# Nanobody design against cyclic pyranopterin monophosphate synthase

Target: MVDVAGKPITSREALAECVVRMAPPTLRAVREGTPKGDALQVARVAGIMAAKRTSDLIPLCHPLPLASVDIDFEFVKGGVRVLARARVVGQTGVEMEALTAAAVAGLTLIDMTKGIERGVSIESVRLLEKSGGRSGTWKRPAAGGPR

Starting nanobody, numbered sequentially along the chain: QVQLVETGGGLVQPGGSLRLSCTASGFEFDDLYQNWVRQAPGKGLEWLSGINDRTGRAYYADSVKGRFTISRDNAKNTLYLQMNSLQPDDTAVYFCAKKGIEQPSDNGNEKVKTYWGQGTQVTVSS

This is the structural model for those sequences.
Amino acid sequence: MVDVAGKPITSREALAECVVRMAPPTLRAVREGTPKGDALQVARVAGIMAAKRTSDLIPLCHPLPLASVDIDFEFVKGGVRVLARARVVGQTGVEMEALTAAAVAGLTLIDMTKGIERGVSIESVRLLEKSGGRSGTWKRPAAGGPR
Amino acid sequence: QVQLVETGGGLVQPGGSLRLSCTASGFEFDDLYQNWVRQAPGKGLEWLSGINDRTGRAYYADSVKGRFTISRDNAKNTLYLQMNSLQPDDTAVYFCAKKGIEQPSDNGNEKVKTYWGQGTQVTVSS
């Protein structure tokens, strides 16, 4: 368990992404309806649940009373981009909650589409932004930047 | 602007039935699915059922298949969930949700918006 004694109680936020690659027919099915139903809504629910259960899955993460978990989607070239934002008022950050939410939502997109395309894959899971706490704000540099 | 309002929750005994309603207003975008989701006390969200507005096809989580029926009245812009054979494990706040797809942004990506209702409490106890 991380010791948080002495850290200030602040609003803390993290944004993570998961990029899921799929062929055009699979993307059309995600947009219009899959044989298993609404892939995006099922993935959203799975990701929100995963954020709230992150301490059950990541052994050294502290249980957090999350203030909010928001999952959004974008259709991108060749795939679906999951954006997971977690927020807490507390003494420790929510980076792992955001990352876990994004990853599990992405896995759920695979599960919902595997009957259409077995090759659907997660390309990346990564932190995009964090804010709050004493270390301040971090944002992932744009592709090709030095960082 | 966009609002979803759930009604029909309440207290029932095990084995009982309830019918939930979700009335939508303010939608001006293409929406292919409407869904029911619940959150039990101390537990996470659970997707229950969805219906495709265009085809009318309904989908169910295994946990509610055979007991719950989703339906829609397009004239009233209202989504329904008929819940039968309710058990204590069905105790939860029940939400409806809809989504839409926004026009491409500056980077060419289409964003998906999701709207939630406030939820309605269902309690199943002796």

All structures and outcomes here come from computational prediction, and none has been checked by experiment.

## CDR2 and CDR3 at the target's loop and strand

Q: Binder Asn52 hydrogen-bonds to the backbone of target Glu32, and binder Tyr59 rests against target Pro35, Lys36 and Gly37. What does Asn52→Asp/Tyr59→Met do?

A: Predicted affinity falls, so the starting design remains the incumbent, the best so far. Asp52 has no lasting contact, and Met59 reaches only target Gly37. Either loss could be responsible.

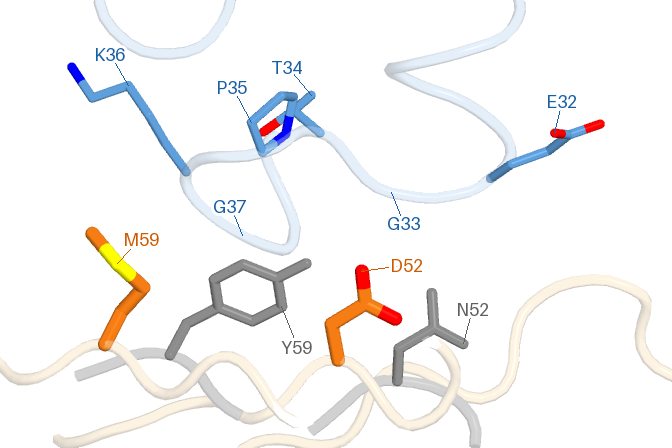
Asn52→Asp/Tyr59→Met beside target Glu32 through Gly37, with old side chains gray, new ones orange and target residues blue. Only one of the repeated predictions is pictured each time, with dashes for its possible hydrogen bonds; some don't hold up in repeat predictions, and the text doesn't count them.

Q: Binder Lys111 lies against target Glu74. How does Lys111→Ser fare?

A: Predicted affinity is about the same, and the incumbent stays. Serine only grazes target Phe73 and Glu74, suggesting that the lysine's contact contributes little.

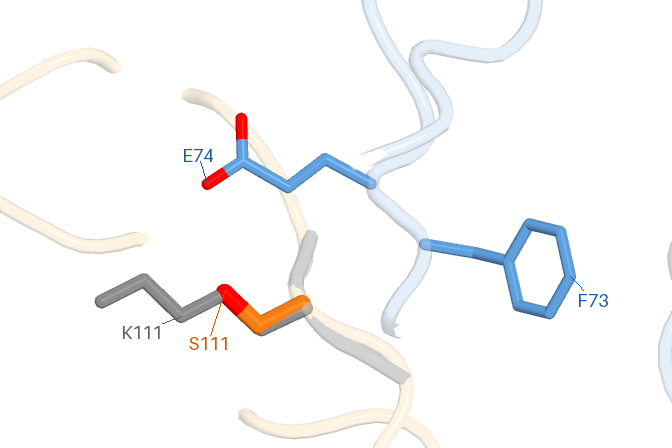
Lys111→Ser beside target Phe73 and Glu74.

## Around target Asp38

Q: Binder Lys99 forms a salt bridge with target Asp38 and touches target Leu40. What follows from reversing its charge with Lys99→Glu?

A: The mutant is a better predicted binder and becomes the incumbent. Glu99 forms a salt bridge with target Arg44 and a hydrogen bond to the backbone of target Gln41. These contacts with the helix apparently outweigh the cost of placing a negative charge near Asp38.

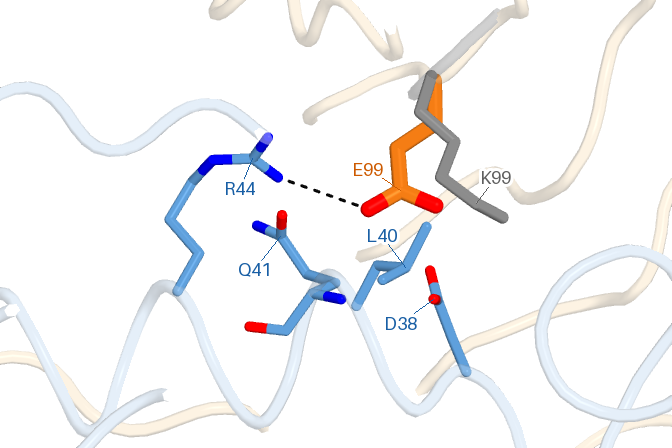
Lys99→Glu among target Asp38, Leu40, Gln41 and Arg44.

Q: Binder Asn35 hydrogen-bonds to target Asp38 and sits against target Gln41. What happens with Asn35→His?

A: Predicted affinity falls sharply, and Asn35 stays. Histidine keeps both contacts, but binder Tyr33 loses its contact with target Gly33 and its hydrogen bond to target Gly37, while binder Val37 parts from target Val45. The larger ring probably disturbs the surrounding fit.

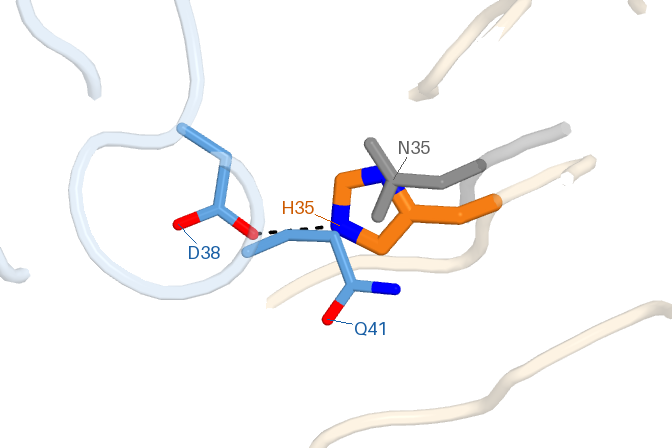
Asn35→His beside target Asp38 and Gln41.

Q: Binder Tyr33 touches target Gly33, Gly37 and Asp38, and hydrogen-bonds to the Gly37 backbone. How does Tyr33→His compare?

A: The calculation favors it, and it is carried forward. His33 lies against target Glu32 and Asp38. Among other shifts, binder Arg54 gains a salt bridge to Glu32, and binder Trp47 trades target Val45 for Gln41. The smaller ring may let the nanobody settle more comfortably against the loop.

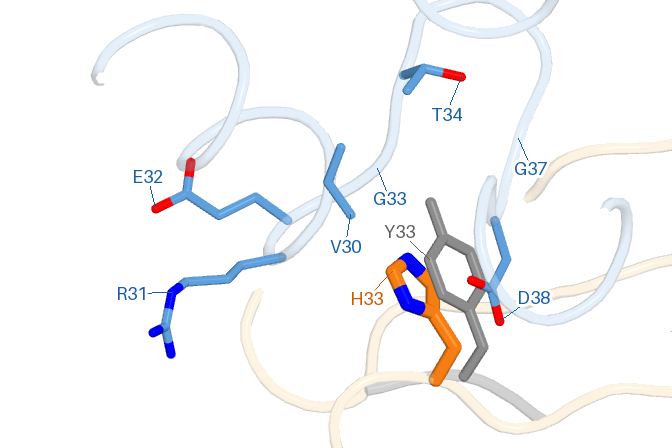
Tyr33→His with target Glu32, Gly33, Gly37 and Asp38.

## CDR1 contacts and the outer part of CDR3

Q: Binder His33 touches target Glu32 and Asp38, while binder Asp106 has no regular partner on the target. What does His33→Tyr/Asp106→Ser do?

A: This mutant is a poorer predicted binder and is dropped. Tyrosine recovers its hydrogen bond to target Gly37 but gives up Glu32. That fits the earlier preference for histidine, although Ser106, which stays clear of the target, could also play a part.

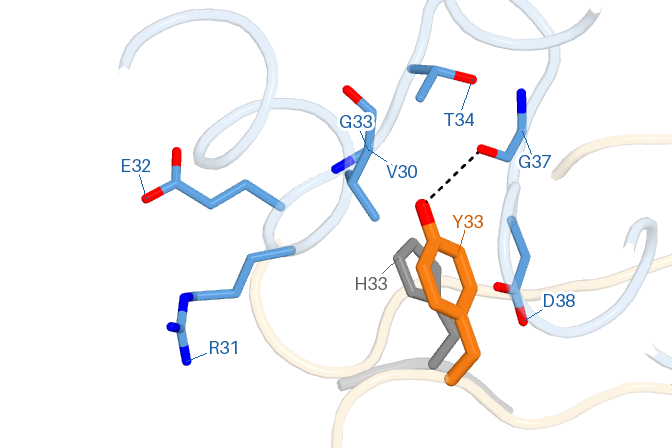
His33→Tyr with target Glu32, Gly33, Gly37 and Asp38.

Q: Binder Asn107 makes no persistent contact with the target. What comes of Asn107→Ser?

A: Predicted affinity holds about level, and the swap is not kept. Serine finds no partner either, which probably explains the indifference.

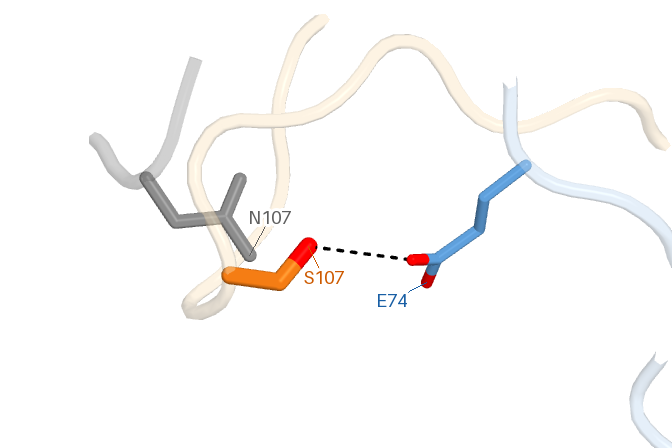
Asn107→Ser, shown with target Glu74.

Q: Binder His33 meets target Glu32 and Asp38, and binder Asn52 touches Glu32 and hydrogen-bonds to its backbone. How does His33→Gly/Asn52→Asp fare?

A: The calculation strongly disfavors it, and the incumbent stands. The new glycine only brushes target Asp38, and the aspartate scarcely reaches target Glu32 and Gly33. Removing the ring likely costs packing, and Glu32 may repel the added acid. Both mutants containing Asp52 do poorly, but neither tests it alone.

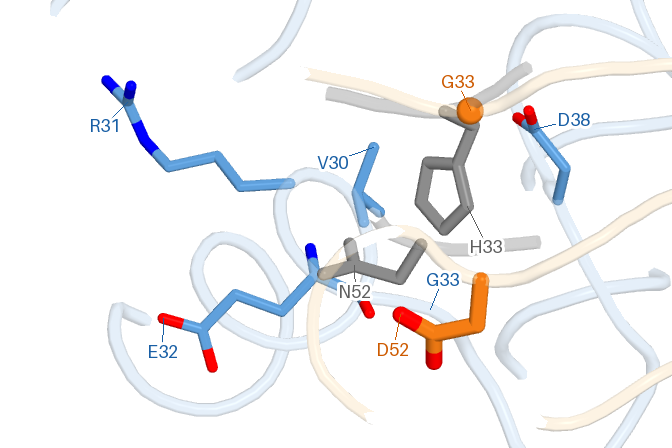
His33→Gly/Asn52→Asp with target Glu32, Gly33 and Asp38.

Q: Binder Asn35 still hydrogen-bonds to target Asp38 and touches target Gln41. What does Asn35→Leu do?

A: The mutant is a far poorer predicted binder and is discarded. Leucine keeps the Gln41 contact but cannot bond to Asp38, and binder Val37 again leaves target Val45. Together with the histidine result, this suggests that the site needs both polarity and a compact shape.

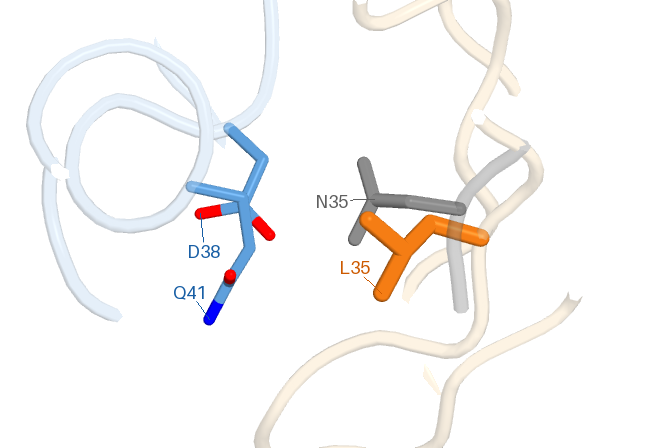
Asn35→Leu beside target Asp38 and Gln41.

## CDR3 along the helices and strand

Q: Binder Pro104 has no consistent target contact, while binder Thr114 touches and hydrogen-bonds to target Arg44. What happens with Pro104→Val/Thr114→Ser?

A: Predicted affinity rises, and both swaps join the incumbent. Ser114 still touches Arg44 but now hydrogen-bonds to target Gln41, while Val104 just skims target Glu74. Binder Asp31 gains a salt bridge to target Arg31, and binder Lys111 reaches target Asp72, though binder Val112 loses packing with target Phe73. Removing proline's constraint or threonine's methyl group may let CDR3 reseat itself, but neither swap can be credited alone.

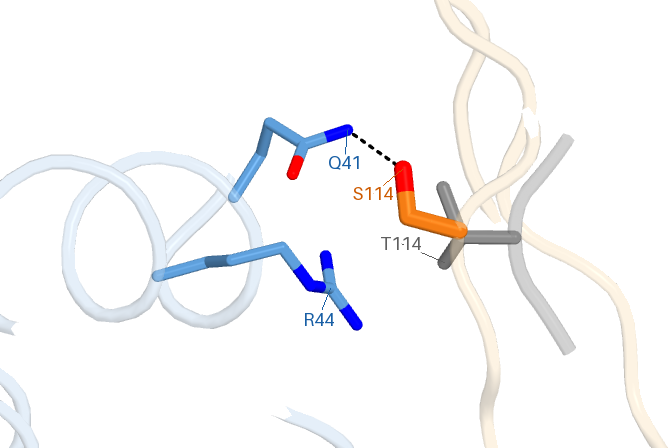
Thr114→Ser beside target Gln41 and Arg44.

Q: Binder Glu110 forms a salt bridge with target Arg31 and a backbone-to-backbone hydrogen bond with target Phe75. How does Glu110→Asn compare?

A: The calculation has no clear preference, so Glu110 stays. Asparagine loses both bonds and makes only glancing contact with target Phe73, Glu74 and Phe75. The contacts do not explain why this costs so little.

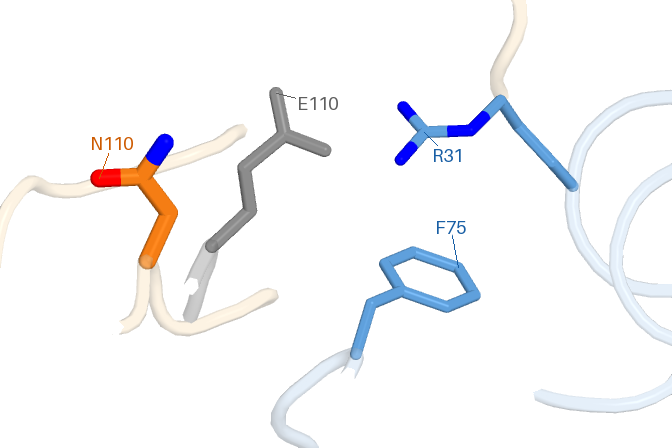
Glu110→Asn with target Arg31 and Phe75.

Q: Starting from the same bonds to target Arg31 and Phe75, what does the binder swap Glu110→Lys do?

A: Predicted affinity again hardly moves, and the incumbent is retained. Lysine keeps the backbone bond to Phe75, but Arg31 loses its salt bridges to both this position and binder Asp31. Those charge pairs appear dispensable, perhaps because water competes for them.

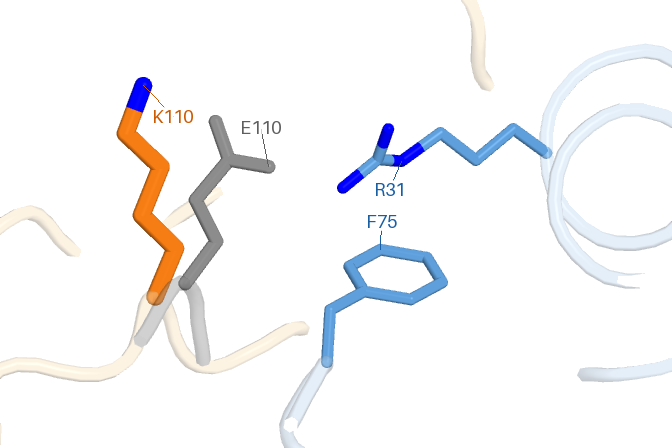
Glu110→Lys with target Arg31 and Phe75.

## CDR2 beside the target loop

Q: Binder Asn52 hydrogen-bonds to the backbone of target Glu32, and binder Arg54 pairs with that glutamate's charge. What follows from Asn52→Tyr/Arg54→Lys?

A: The mutant is a comparable predicted binder and is not adopted. Tyr52 leans on Glu32, while Lys54 makes no lasting contact. The ring's packing may offset the lost bonds, or those bonds may matter little.

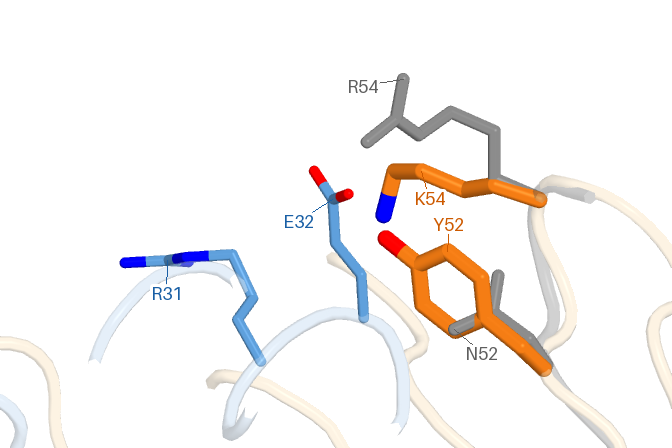
Asn52→Tyr/Arg54→Lys beside target Arg31 and Glu32.

Q: Binder Tyr59 now covers target Gly33 and Gly37. How does Tyr59→Ile fare?

A: Predicted affinity is essentially unchanged, and Tyr59 stays. Isoleucine covers the same glycines, and nearby, binder Trp47 reaches target Gly37 while binder Arg57 bonds to the backbone of target Gly33. An aromatic ring seems unnecessary for this patch.

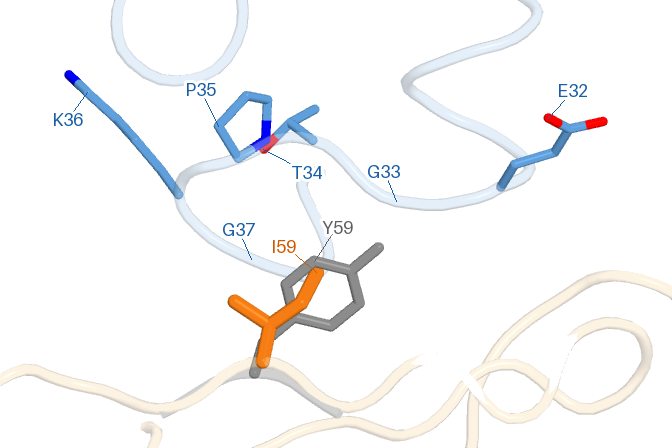
Tyr59→Ile beside target Glu32 through Gly37.

## The base of CDR3

Q: Binder Ser114 hydrogen-bonds to target Gln41 and touches target Arg44. What does Ser114→Glu do?

A: The calculation disfavors it, so serine remains. Glutamate keeps both contacts and adds a salt bridge to Arg44. Despite some other gains, binder Lys111 and Lys113 lose their contacts with target Asp72, and binder Trp116 leaves Gln41. Accommodating the longer side chain may pull CDR3 away from that end of the strand.

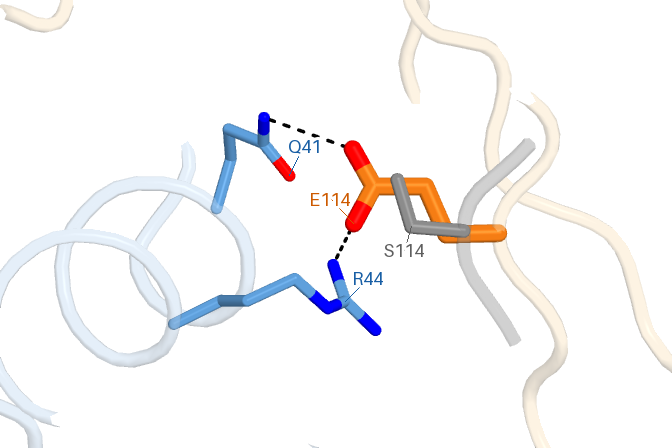
Ser114→Glu beside target Gln41 and Arg44.

## The whole interface

The best design carries Tyr33→His/Lys99→Glu/Pro104→Val/Thr114→Ser. It is a far better predicted binder than the start, and its interface is modelled with confidence.

Final nanobody: QVQLVETGGGLVQPGGSLRLSCTASGFEFDDLHQNWVRQAPGKGLEWLSGINDRTGRAYYADSVKGRFTISRDNAKNTLYLQMNSLQPDDTAVYFCAKEGIEQVSDNGNEKVKSYWGQGTQVTVSS

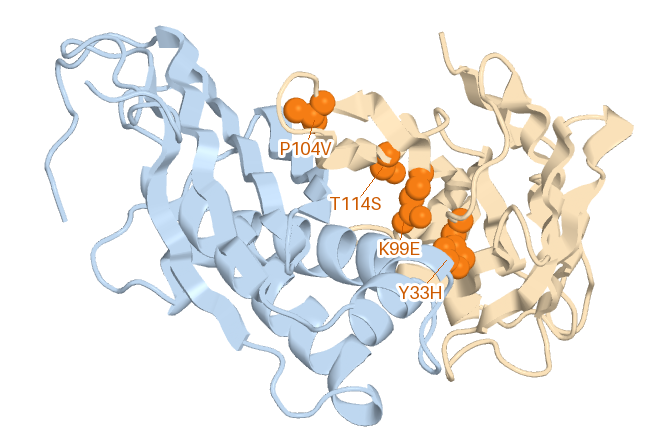
The final complex, with the target pale blue, the binder pale orange and side chains that differ from the start as orange spheres.

Around target Asp38 and Gln41, the predictions favor polar binder side chains of the right size: a compact asparagine at 35, histidine over tyrosine at 33, and glutamate over lysine at 99. They also favor a small serine at 114, which arrived together with valine at 104.

In the model, binder Val37, Leu45 and Trp47 supply nonpolar packing against the target helix, and binder Val112 pairs with the strand backbone at target Phe73, though no swap tests these positions. Binder positions 59, 107, 110 and 111 tolerate the single swaps tried, and 52 and 54 accept tyrosine and lysine together.

The predictions argue against histidine or leucine at binder position 35 and glutamate at 114. They also disfavor aspartate at 52 combined with glycine at 33 or methionine at 59. Overall, they favor preserving the fit across loop, helix and strand over adding a salt bridge that disturbs it.